Client: The target is head decoration protein: MTYVEELQGVHYDELIGGTAVTPIIKNVTLSGVTKDTDLARGTLLALAPTTGKYSVLVKPTGTANDTMIAKAVLAKAVHQDGSGDLVVPVYIAGMFNREKLIVPAEDTVEVHEEELRDVGIYLTSVKA

The starting minibinder is: SKEEERREKLLERLLELAKSKDFKEAFGGRFDYDIEQVKAMSISSLEHQIEFIEEYIEDYKARQ

Co-folded model of the target and the binder:
Amino acid sequence: MTYVEELQGVHYDELIGGTAVTPIIKNVTLSGVTKDTDLARGTLLALAPTTGKYSVLVKPTGTANDTMIAKAVLAKAVHQDGSGDLVVPVYIAGMFNREKLIVPAEDTVEVHEEELRDVGIYLTSVKA
Amino acid sequence: SKEEERREKLLERLLELAKSKDFKEAFGGRFDYDIEQVKAMSISSLEHQIEFIEEYIEDYKARQ
């Protein structure tokens, strides 16, 4: 119960993994979220370039499409009360602990690491 | 209606937050904020946005 615990407790951000790349936040339109769905902070999101709308990342399959490519990280947990689009804050750049990012079932964050790096999102580890 | 009145109050609150000194200091220009997008927000989106901004400002002040 020493200064080491205090340093780790005060300076650790479980999602934010470092400050060498400062997070950049943007309001975006998030589509396809059904009523009574809860999305957690740290959920990976894809971008549809034709509409400019984001959606919850879908696990890559044999036929790749835009919903399978991670482009942003949800910055604030949200609850969908209705059925329409949401406007939510997302991180479009920064350093994030891989252990705290949320991917689809049977997916892994490693599958998306290179595409995230391409947009300025870098993965770190809580085990620093 | 009451629903429209509530939305207008939330919108007013959000716009006030976005212009505030606290917002500028906490985000330091790292929140790409689109005022036209804000005007189109639903009640749910306004509530989530206000909560996010208020929490971010509180966390920033706690670290000062």
């Amino acid at each position: 119960m020493t200064y080491v615990e205090e340093l780790q407790g005060v300076h650790y951000d479980e999602l934010i993994g470092g400050t060498a790349v400062t997070p950049i936040i943007k309001n975006v339109t998030l589509s396809g979220v059904t009523k009574d769905t809860d999305l957690a902070r740290g959920t990976l999101l894809a971008l549809a370039p034709t509409t400019g709308k984001y959606s919850v990342l879908v696990k890559p399959t044999g036929t790749a499409n835009d919903t399978m490519i991670a482009k942003a990280v949800l910055a604030k947990a949200v609850h969908q009360d209705g059925s329409g689009d949401l406007v939510v804050p997302v991180y479009i750049a920064g350093m994030f602990n891989r252990e705290k990012l949320i991917v689809p079932a049977e997916d892994t964050v490693e599958v998306h690491e290179e595409e995230l790096r391409d947009v300025g999102i870098y993965l770190t580890s809580v085990k620093a | 209606s009451k629903e429209e009145e509530r939305r207008e109050k939330l919108l007013e609150r959000l716009l006030e937050l976005a212009k505030s000194k606290d917002f500028k200091e906490a985000f330091g220009g790292r929140f790409d904020y689109d005022i036209e997008q804000v005007k189109a927000m639903s009640i749910s989106s306004l509530e989530h946005q206000i909560e996010f901004i208020e929490e971010y400002i509180e966390d920033y002040k706690a670290r000062q």

Consultant: All structures and binding effects here are computed, and it would take experiments to confirm them.

Client: The first design carries Q49V, in helix 4 of the binder, where Q49 hydrogen-bonds to target N27. Is it worse at binding than the starting sequence?

Consultant: Yes, it is predicted to be worse. V49 rests against target N27, and binder D32 gains a backbone hydrogen bond to that residue. Losing the glutamine's hydrogen bond probably outweighs this. The starting sequence remains the template, meaning the best design so far, on which the next is built.

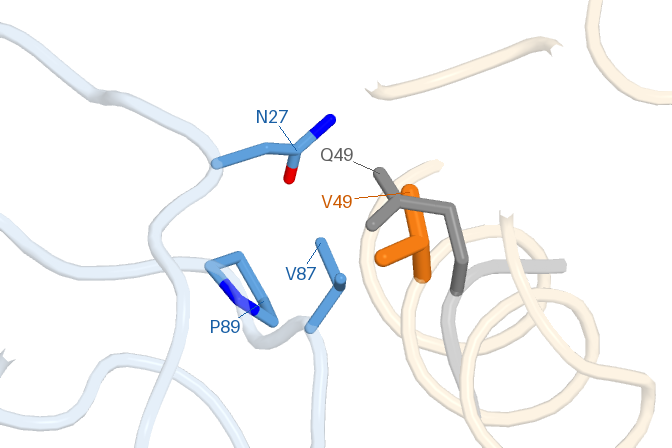
Q49V beside target N27, V87 and P89, with the old side chain grey, the new one orange and target residues blue. Only one of the repeated predictions is pictured each time, with dashes for its possible hydrogen bonds; only those that persist from model to model count as bonds in the text.

Client: E55, also in helix 4, forms a salt bridge with target K76. Does E55R make a better or a worse binder?

Consultant: A far worse one, by prediction. No reliable bound arrangement emerges. The likely cause is that arginine replaces attraction to the lysine with repulsion.

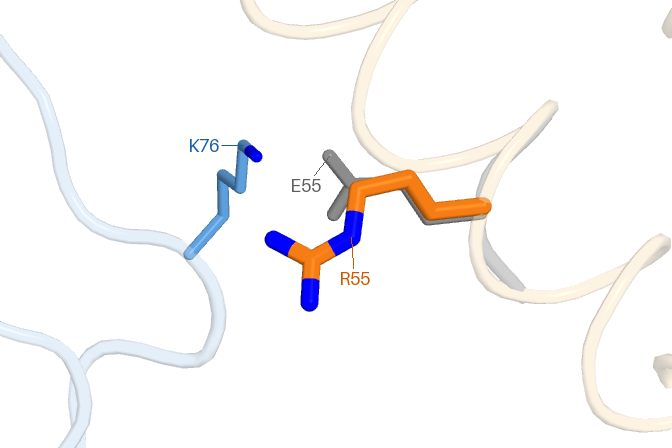
E55R laid onto the template's pose, with target K76.

Client: F52 in helix 4 lies against target I25, A75, K76 and P89. Is F52D expected to keep, gain or lose binding?

Consultant: It is expected to keep it, but the binder sits differently, with D52 touching target G18 and hydrogen-bonding to the backbone of T19 and A20. That gives no evidence that aspartate suits the ring's largely nonpolar site. The template keeps F52.

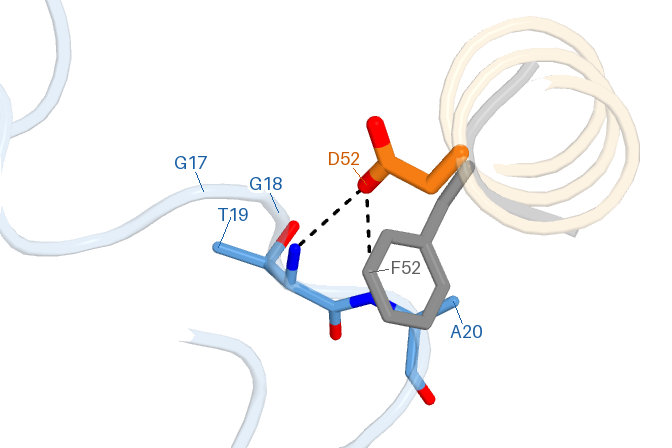
F52D with target G17, G18, T19 and A20, the old binder laid onto the new pose.

Client: Binder loop residue Y33 only grazes target N27. What's the binding outcome of Y33N?

Consultant: A predicted reduction. N33 makes no lasting contact with the target, and the binder docks differently. The contacts alone don't explain the loss, though tyrosine may help shape the loop.

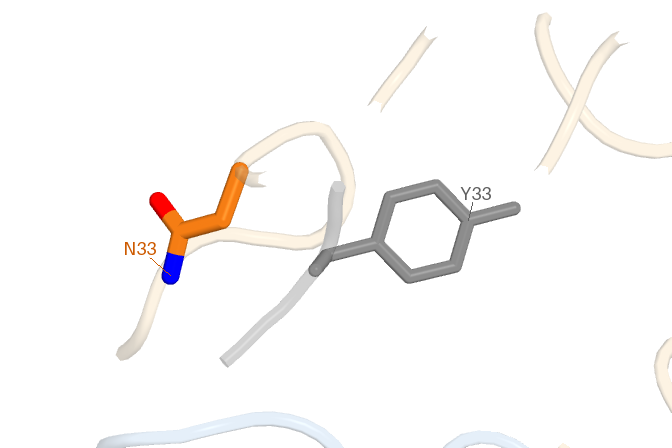
Y33N, the old binder laid onto the new pose, with no target residue near enough to draw.

Client: H48 in helix 4 contacts target V78 and H79. Does H48I favour or disfavour binding?

Consultant: It strongly favours predicted binding, and this design becomes the template. I48 nestles against target V78 and V88, while binder Q49 gains a hydrogen bond to the backbone of target V87. A branched hydrocarbon probably suits these valines better than polar histidine does. The gain comes even though binder R30 and D32 lose their backbone bonds to target I25, and binder E47 approaches the similarly charged target D81.

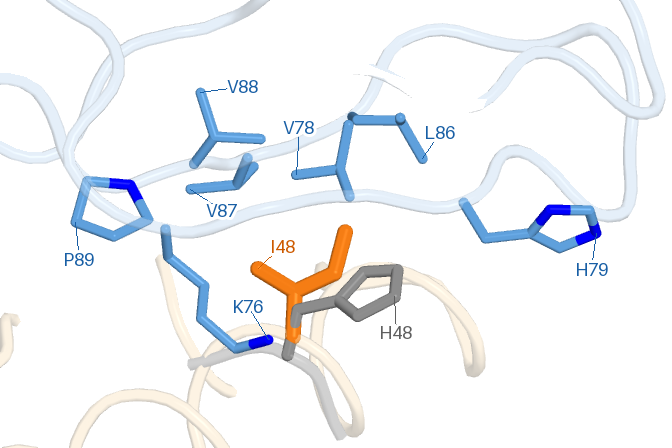
H48I among target K76, V78, H79 and L86 to P89.

Client: Binder loop residue D32 now has no stable target contact. Is the D32I design worse at binding than the template?

Consultant: Yes, it is modelled as worse. Yet I32 touches target I24 and K26 and pairs its backbone with I25 and N27, and binder R30 regains its backbone bond. These apparently useful contacts don't account for the result.

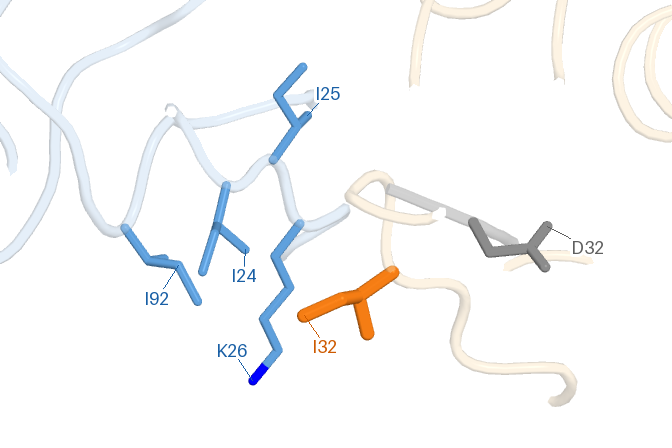
D32I with target I24, I25, K26 and I92, the old binder laid onto the new pose.

Client: Its neighbour F31 leans on target I25 and N27. Does F31Y make the binder better or worse?

Consultant: Neither; predicted binding stays comparable. Y31 preserves those contacts and adds a hydrogen bond to target N27, while binder R30 and D32 regain backbone bonds to target I25. The hydroxyl's new bond may only repay the cost of leaving water. The template keeps F31.

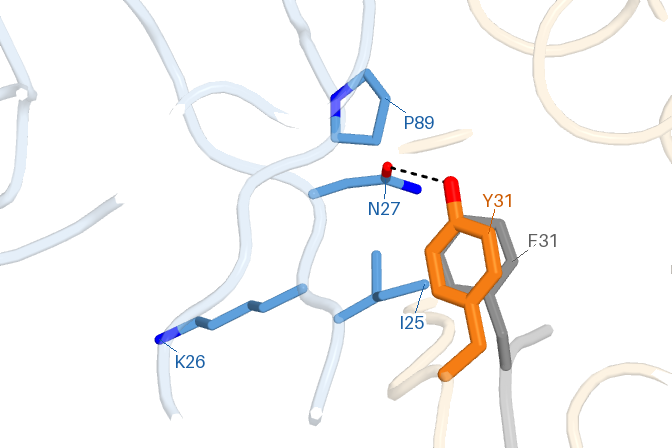
F31Y beside target I25, K26, N27 and P89.

Client: S45 in helix 4 sits against target V87 and hydrogen-bonds to its backbone. Should S45A keep, gain or lose binding?

Consultant: It is predicted to lose a great deal. A45 only brushes target V87, the binder shifts, and binder F31 and M41 lose contact with target N27 and V87 respectively. Alanine lacks only serine's hydroxyl, which suggests that this group anchors the helix to the target strand.

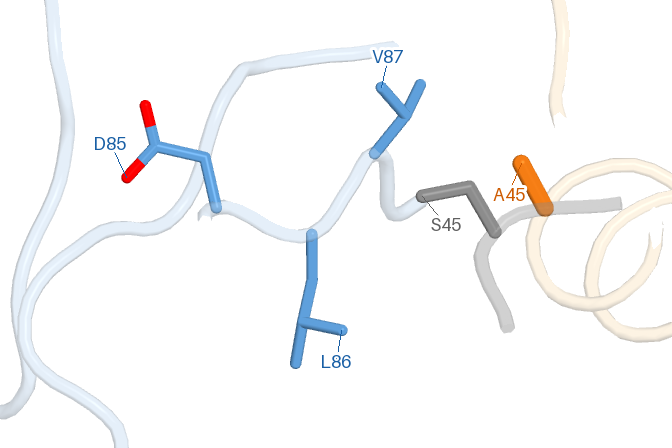
S45A beside target D85, L86 and V87.

Client: Back at binder F31, which contacts target I25 and N27, what's the outcome of F31H?

Consultant: No meaningful shift in computed binding, so the template stands. The smaller, more polar H31 makes only faint contact with those residues, suggesting that close packing here is not essential.

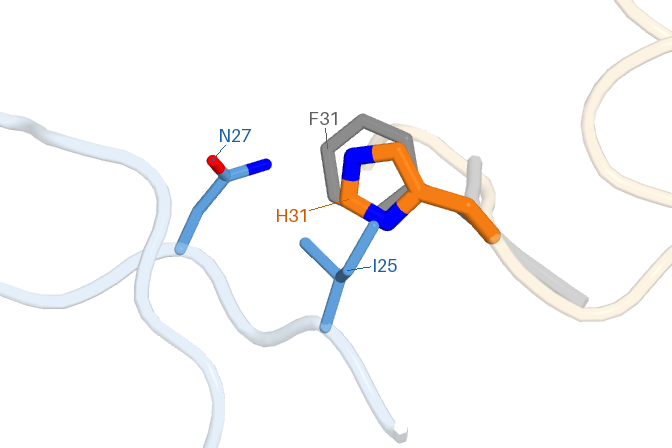
F31H beside target I25 and N27.

Client: F31M/S42N changes that same ring along with binder loop residue S42, which scarcely reaches target D85. Does the pair favour or disfavour binding?

Consultant: It does neither in the predictions, and is not adopted. M31 retains contact with target I25 but not N27, and N42 hydrogen-bonds to the backbone of target D85. Binder F52 also reaches target V10, and binder D59 bonds to the backbone of target H11. This design alone cannot separate the mutations' effects.

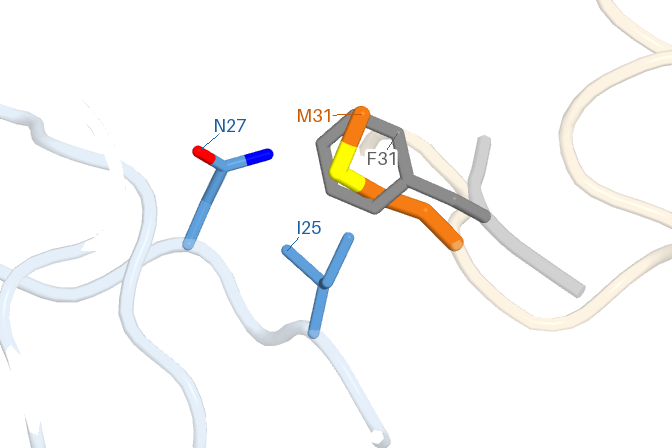
F31M, from F31M/S42N, beside target I25 and N27.

Client: Is S42N alone, replacing that serine near target D85, worse at binding than the template?

Consultant: No, it is predicted to be better, and becomes the template. N42 again bonds to the backbone of target D85, and binder R30 recovers its backbone bond to target I25. The longer amide probably spans a gap that serine cannot. By comparison, F31M seems to cancel this benefit in the paired design.

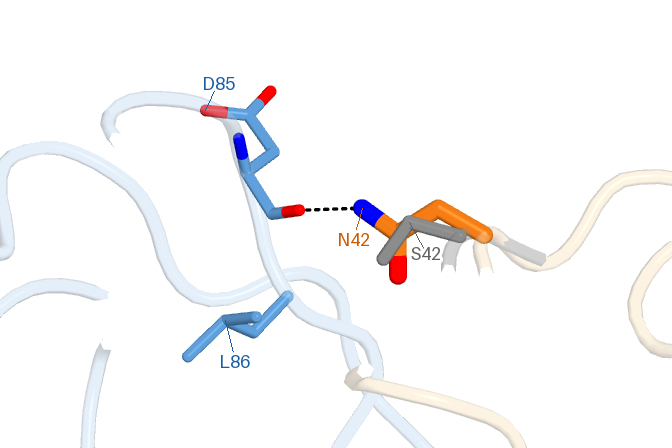
S42N beside target D85 and L86.

Client: Binder D32 now skims target I25, while binder Q49 hydrogen-bonds to target N27 and the backbone of V87. Does D32I/Q49V give a better or a worse binder?

Consultant: A better one, as modelled, and it becomes the template. I32 lies against target I24 and K26 and forms backbone hydrogen bonds with I25 and N27. V49 lightly touches target N27, V87, V88 and P89, and binder Q37 gains a hydrogen bond to target T29.

Each mutation is unfavourable alone on an earlier template, so neither gets sole credit. Perhaps the compact valine lets the isoleucine's loop settle along the target strand, although the mutations adopted in between may also matter.

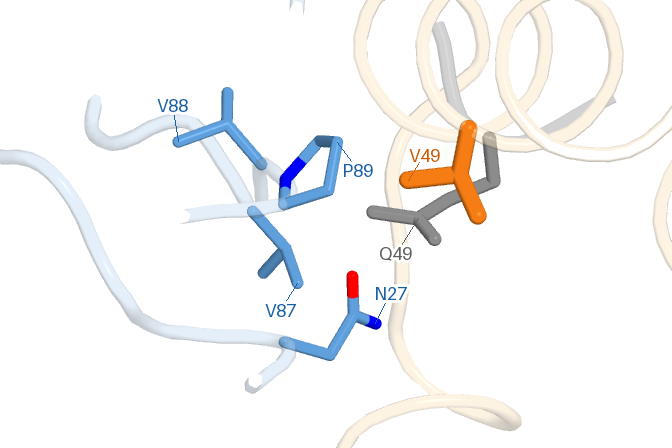
Q49V, from D32I/Q49V, beside target N27, V87, V88 and P89.

Client: Given those light contacts of binder V49, is V49N expected to keep, gain or lose binding?

Consultant: It is expected to lose binding. N49 hydrogen-bonds to target N27 and the backbone of V87, as glutamine does. However, binder R30 and I32 lose their backbone bonds to target I25, and I32 leaves target I24. An amide here may compete with the loop's pairing to the strand.

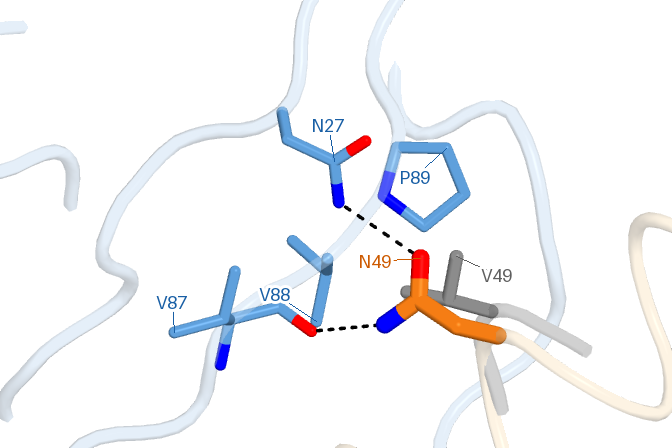
V49N beside target N27, V87, V88 and P89.

Client: In helix 4, S45 bonds to the backbone of target V87, and R63 rests on target Y12. What's the binding outcome of S45W/R63L?

Consultant: A large predicted reduction. The binder takes a different position, with W45 against target I25, K26, N27 and P89, and L63 against target Y12 and I16 to T19. Tryptophan plausibly cannot fit the serine's site, but the part played by R63L is not isolated.

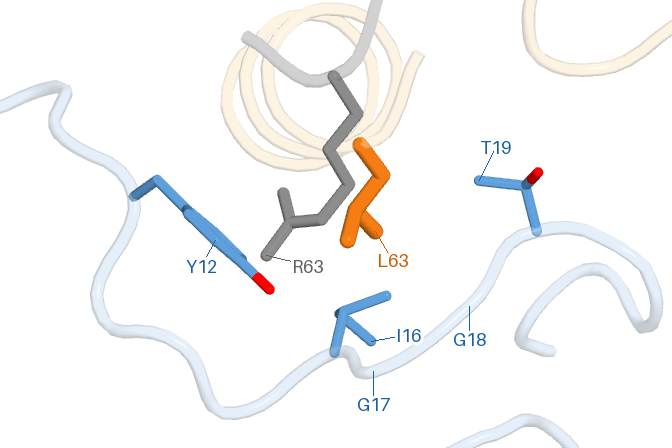
R63L, from S45W/R63L, with target Y12 and I16 to T19, the old binder laid onto the new pose.

Client: S45E/E51L replaces the same serine and helix 4 residue E51, which lies along target K76 and forms a salt bridge with it. Does this favour or disfavour binding?

Consultant: It heavily disfavours predicted binding, leaving no dependable picture of the complex. Removing the hydroxyl, removing the salt bridge, or both could be responsible.

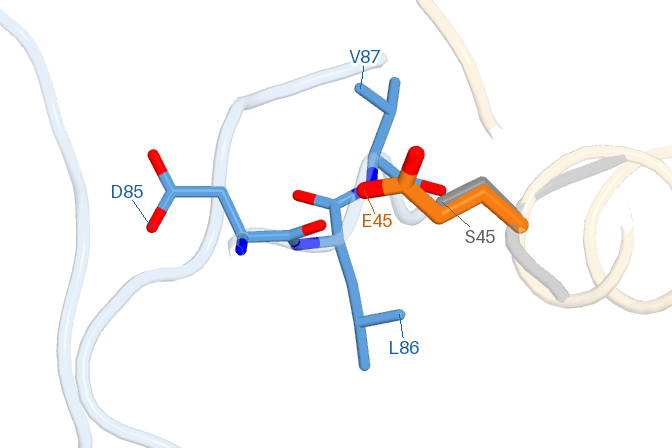
S45E, from S45E/E51L, laid onto the template's pose with target D85, L86 and V87.

Client: F31Y/S45D alters the binder's ring on target I25 and N27 and its serine on target V87. Is it worse at binding than the template?

Consultant: Yes, it is predicted to be far worse, and the binder cannot be placed with confidence. F31Y alone is neutral on an earlier template, so S45D is the likelier cause. Charged aspartate cannot donate a hydrogen bond as serine can, and is costly to bury.

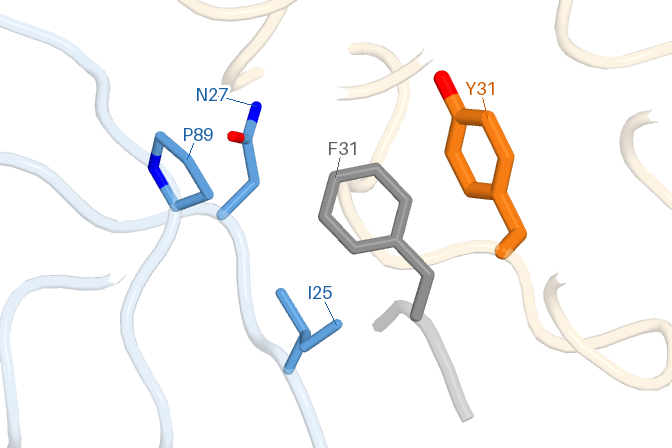
F31Y, from F31Y/S45D, laid onto the template's pose with target I25, N27 and P89.

Client: Binder V49 just reaches target N27, V87, V88 and P89. Does V49F make a better or a worse binder?

Consultant: A much worse one, by prediction. F49 presses against all those residues, and binder D34 and Q37 gain hydrogen bonds to target N27. But binder F31, I48 and E51 lose their packing against target N27, V88 and K76 respectively. The bulky ring probably wedges its neighbours out of place.

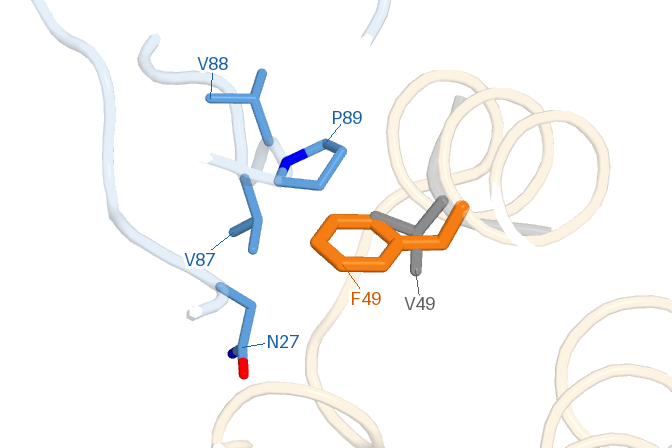
V49F beside target N27, V87, V88 and P89.

Client: Q37 in helix 3 hydrogen-bonds to target T29 and touches V87. Is Q37M likely to keep, gain or lose binding?

Consultant: It is predicted to lose binding. M37 contacts target N27, V28 and V87, but the bond to T29 is gone. Added packing apparently cannot replace that polar link, so Q37 stays.

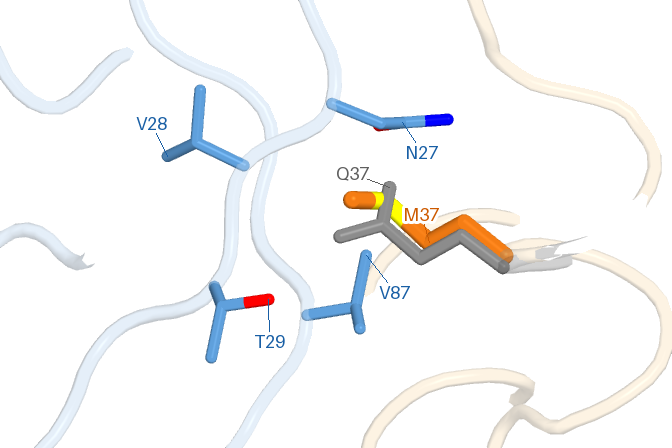
Q37M beside target N27, V28, T29 and V87.

Client: Which design is best overall?

Consultant: The one carrying D32I/S42N/H48I/Q49V. It is predicted to bind far better than the start, and its interface is modelled with confidence.

Its sequence is: SKEEERREKLLERLLELAKSKDFKEAFGGRFIYDIEQVKAMNISSLEIVIEFIEEYIEDYKARQ

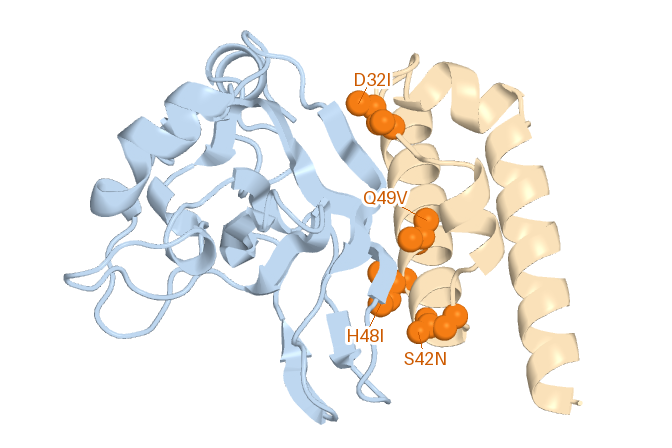
The whole final complex, with the target pale blue, the binder pale orange and side chains that differ from the start as orange spheres.

Client: What does this target want from a binder?

Consultant: The predictions favour hydrogen bonds to the target's exposed backbone, supported by closely fitted nonpolar side chains. On the binder, that means a small hydroxyl at S45 for target V87, an amide at N42 for target D85, and a branched hydrocarbon at I48 for target V78 and V88. The binder loop from R30 to I32 pairs with the target strand around I25 and N27, with I32 favoured in combination with a compact V49.

They also favour a polar Q37 facing target T29 and an acidic E55 facing target K76, where binder E51 adds a salt bridge. Binder F27, F31, F52 and Y56 gather around target I25, although position 31 tolerates other rings.

The predictions argue against replacing S45 or Y33, placing positive charge beside target K76, or putting a bulky ring at binder position 49. Extra contacts alone are a poor guide, since a mutation's predicted value depends on what surrounds it and what it displaces.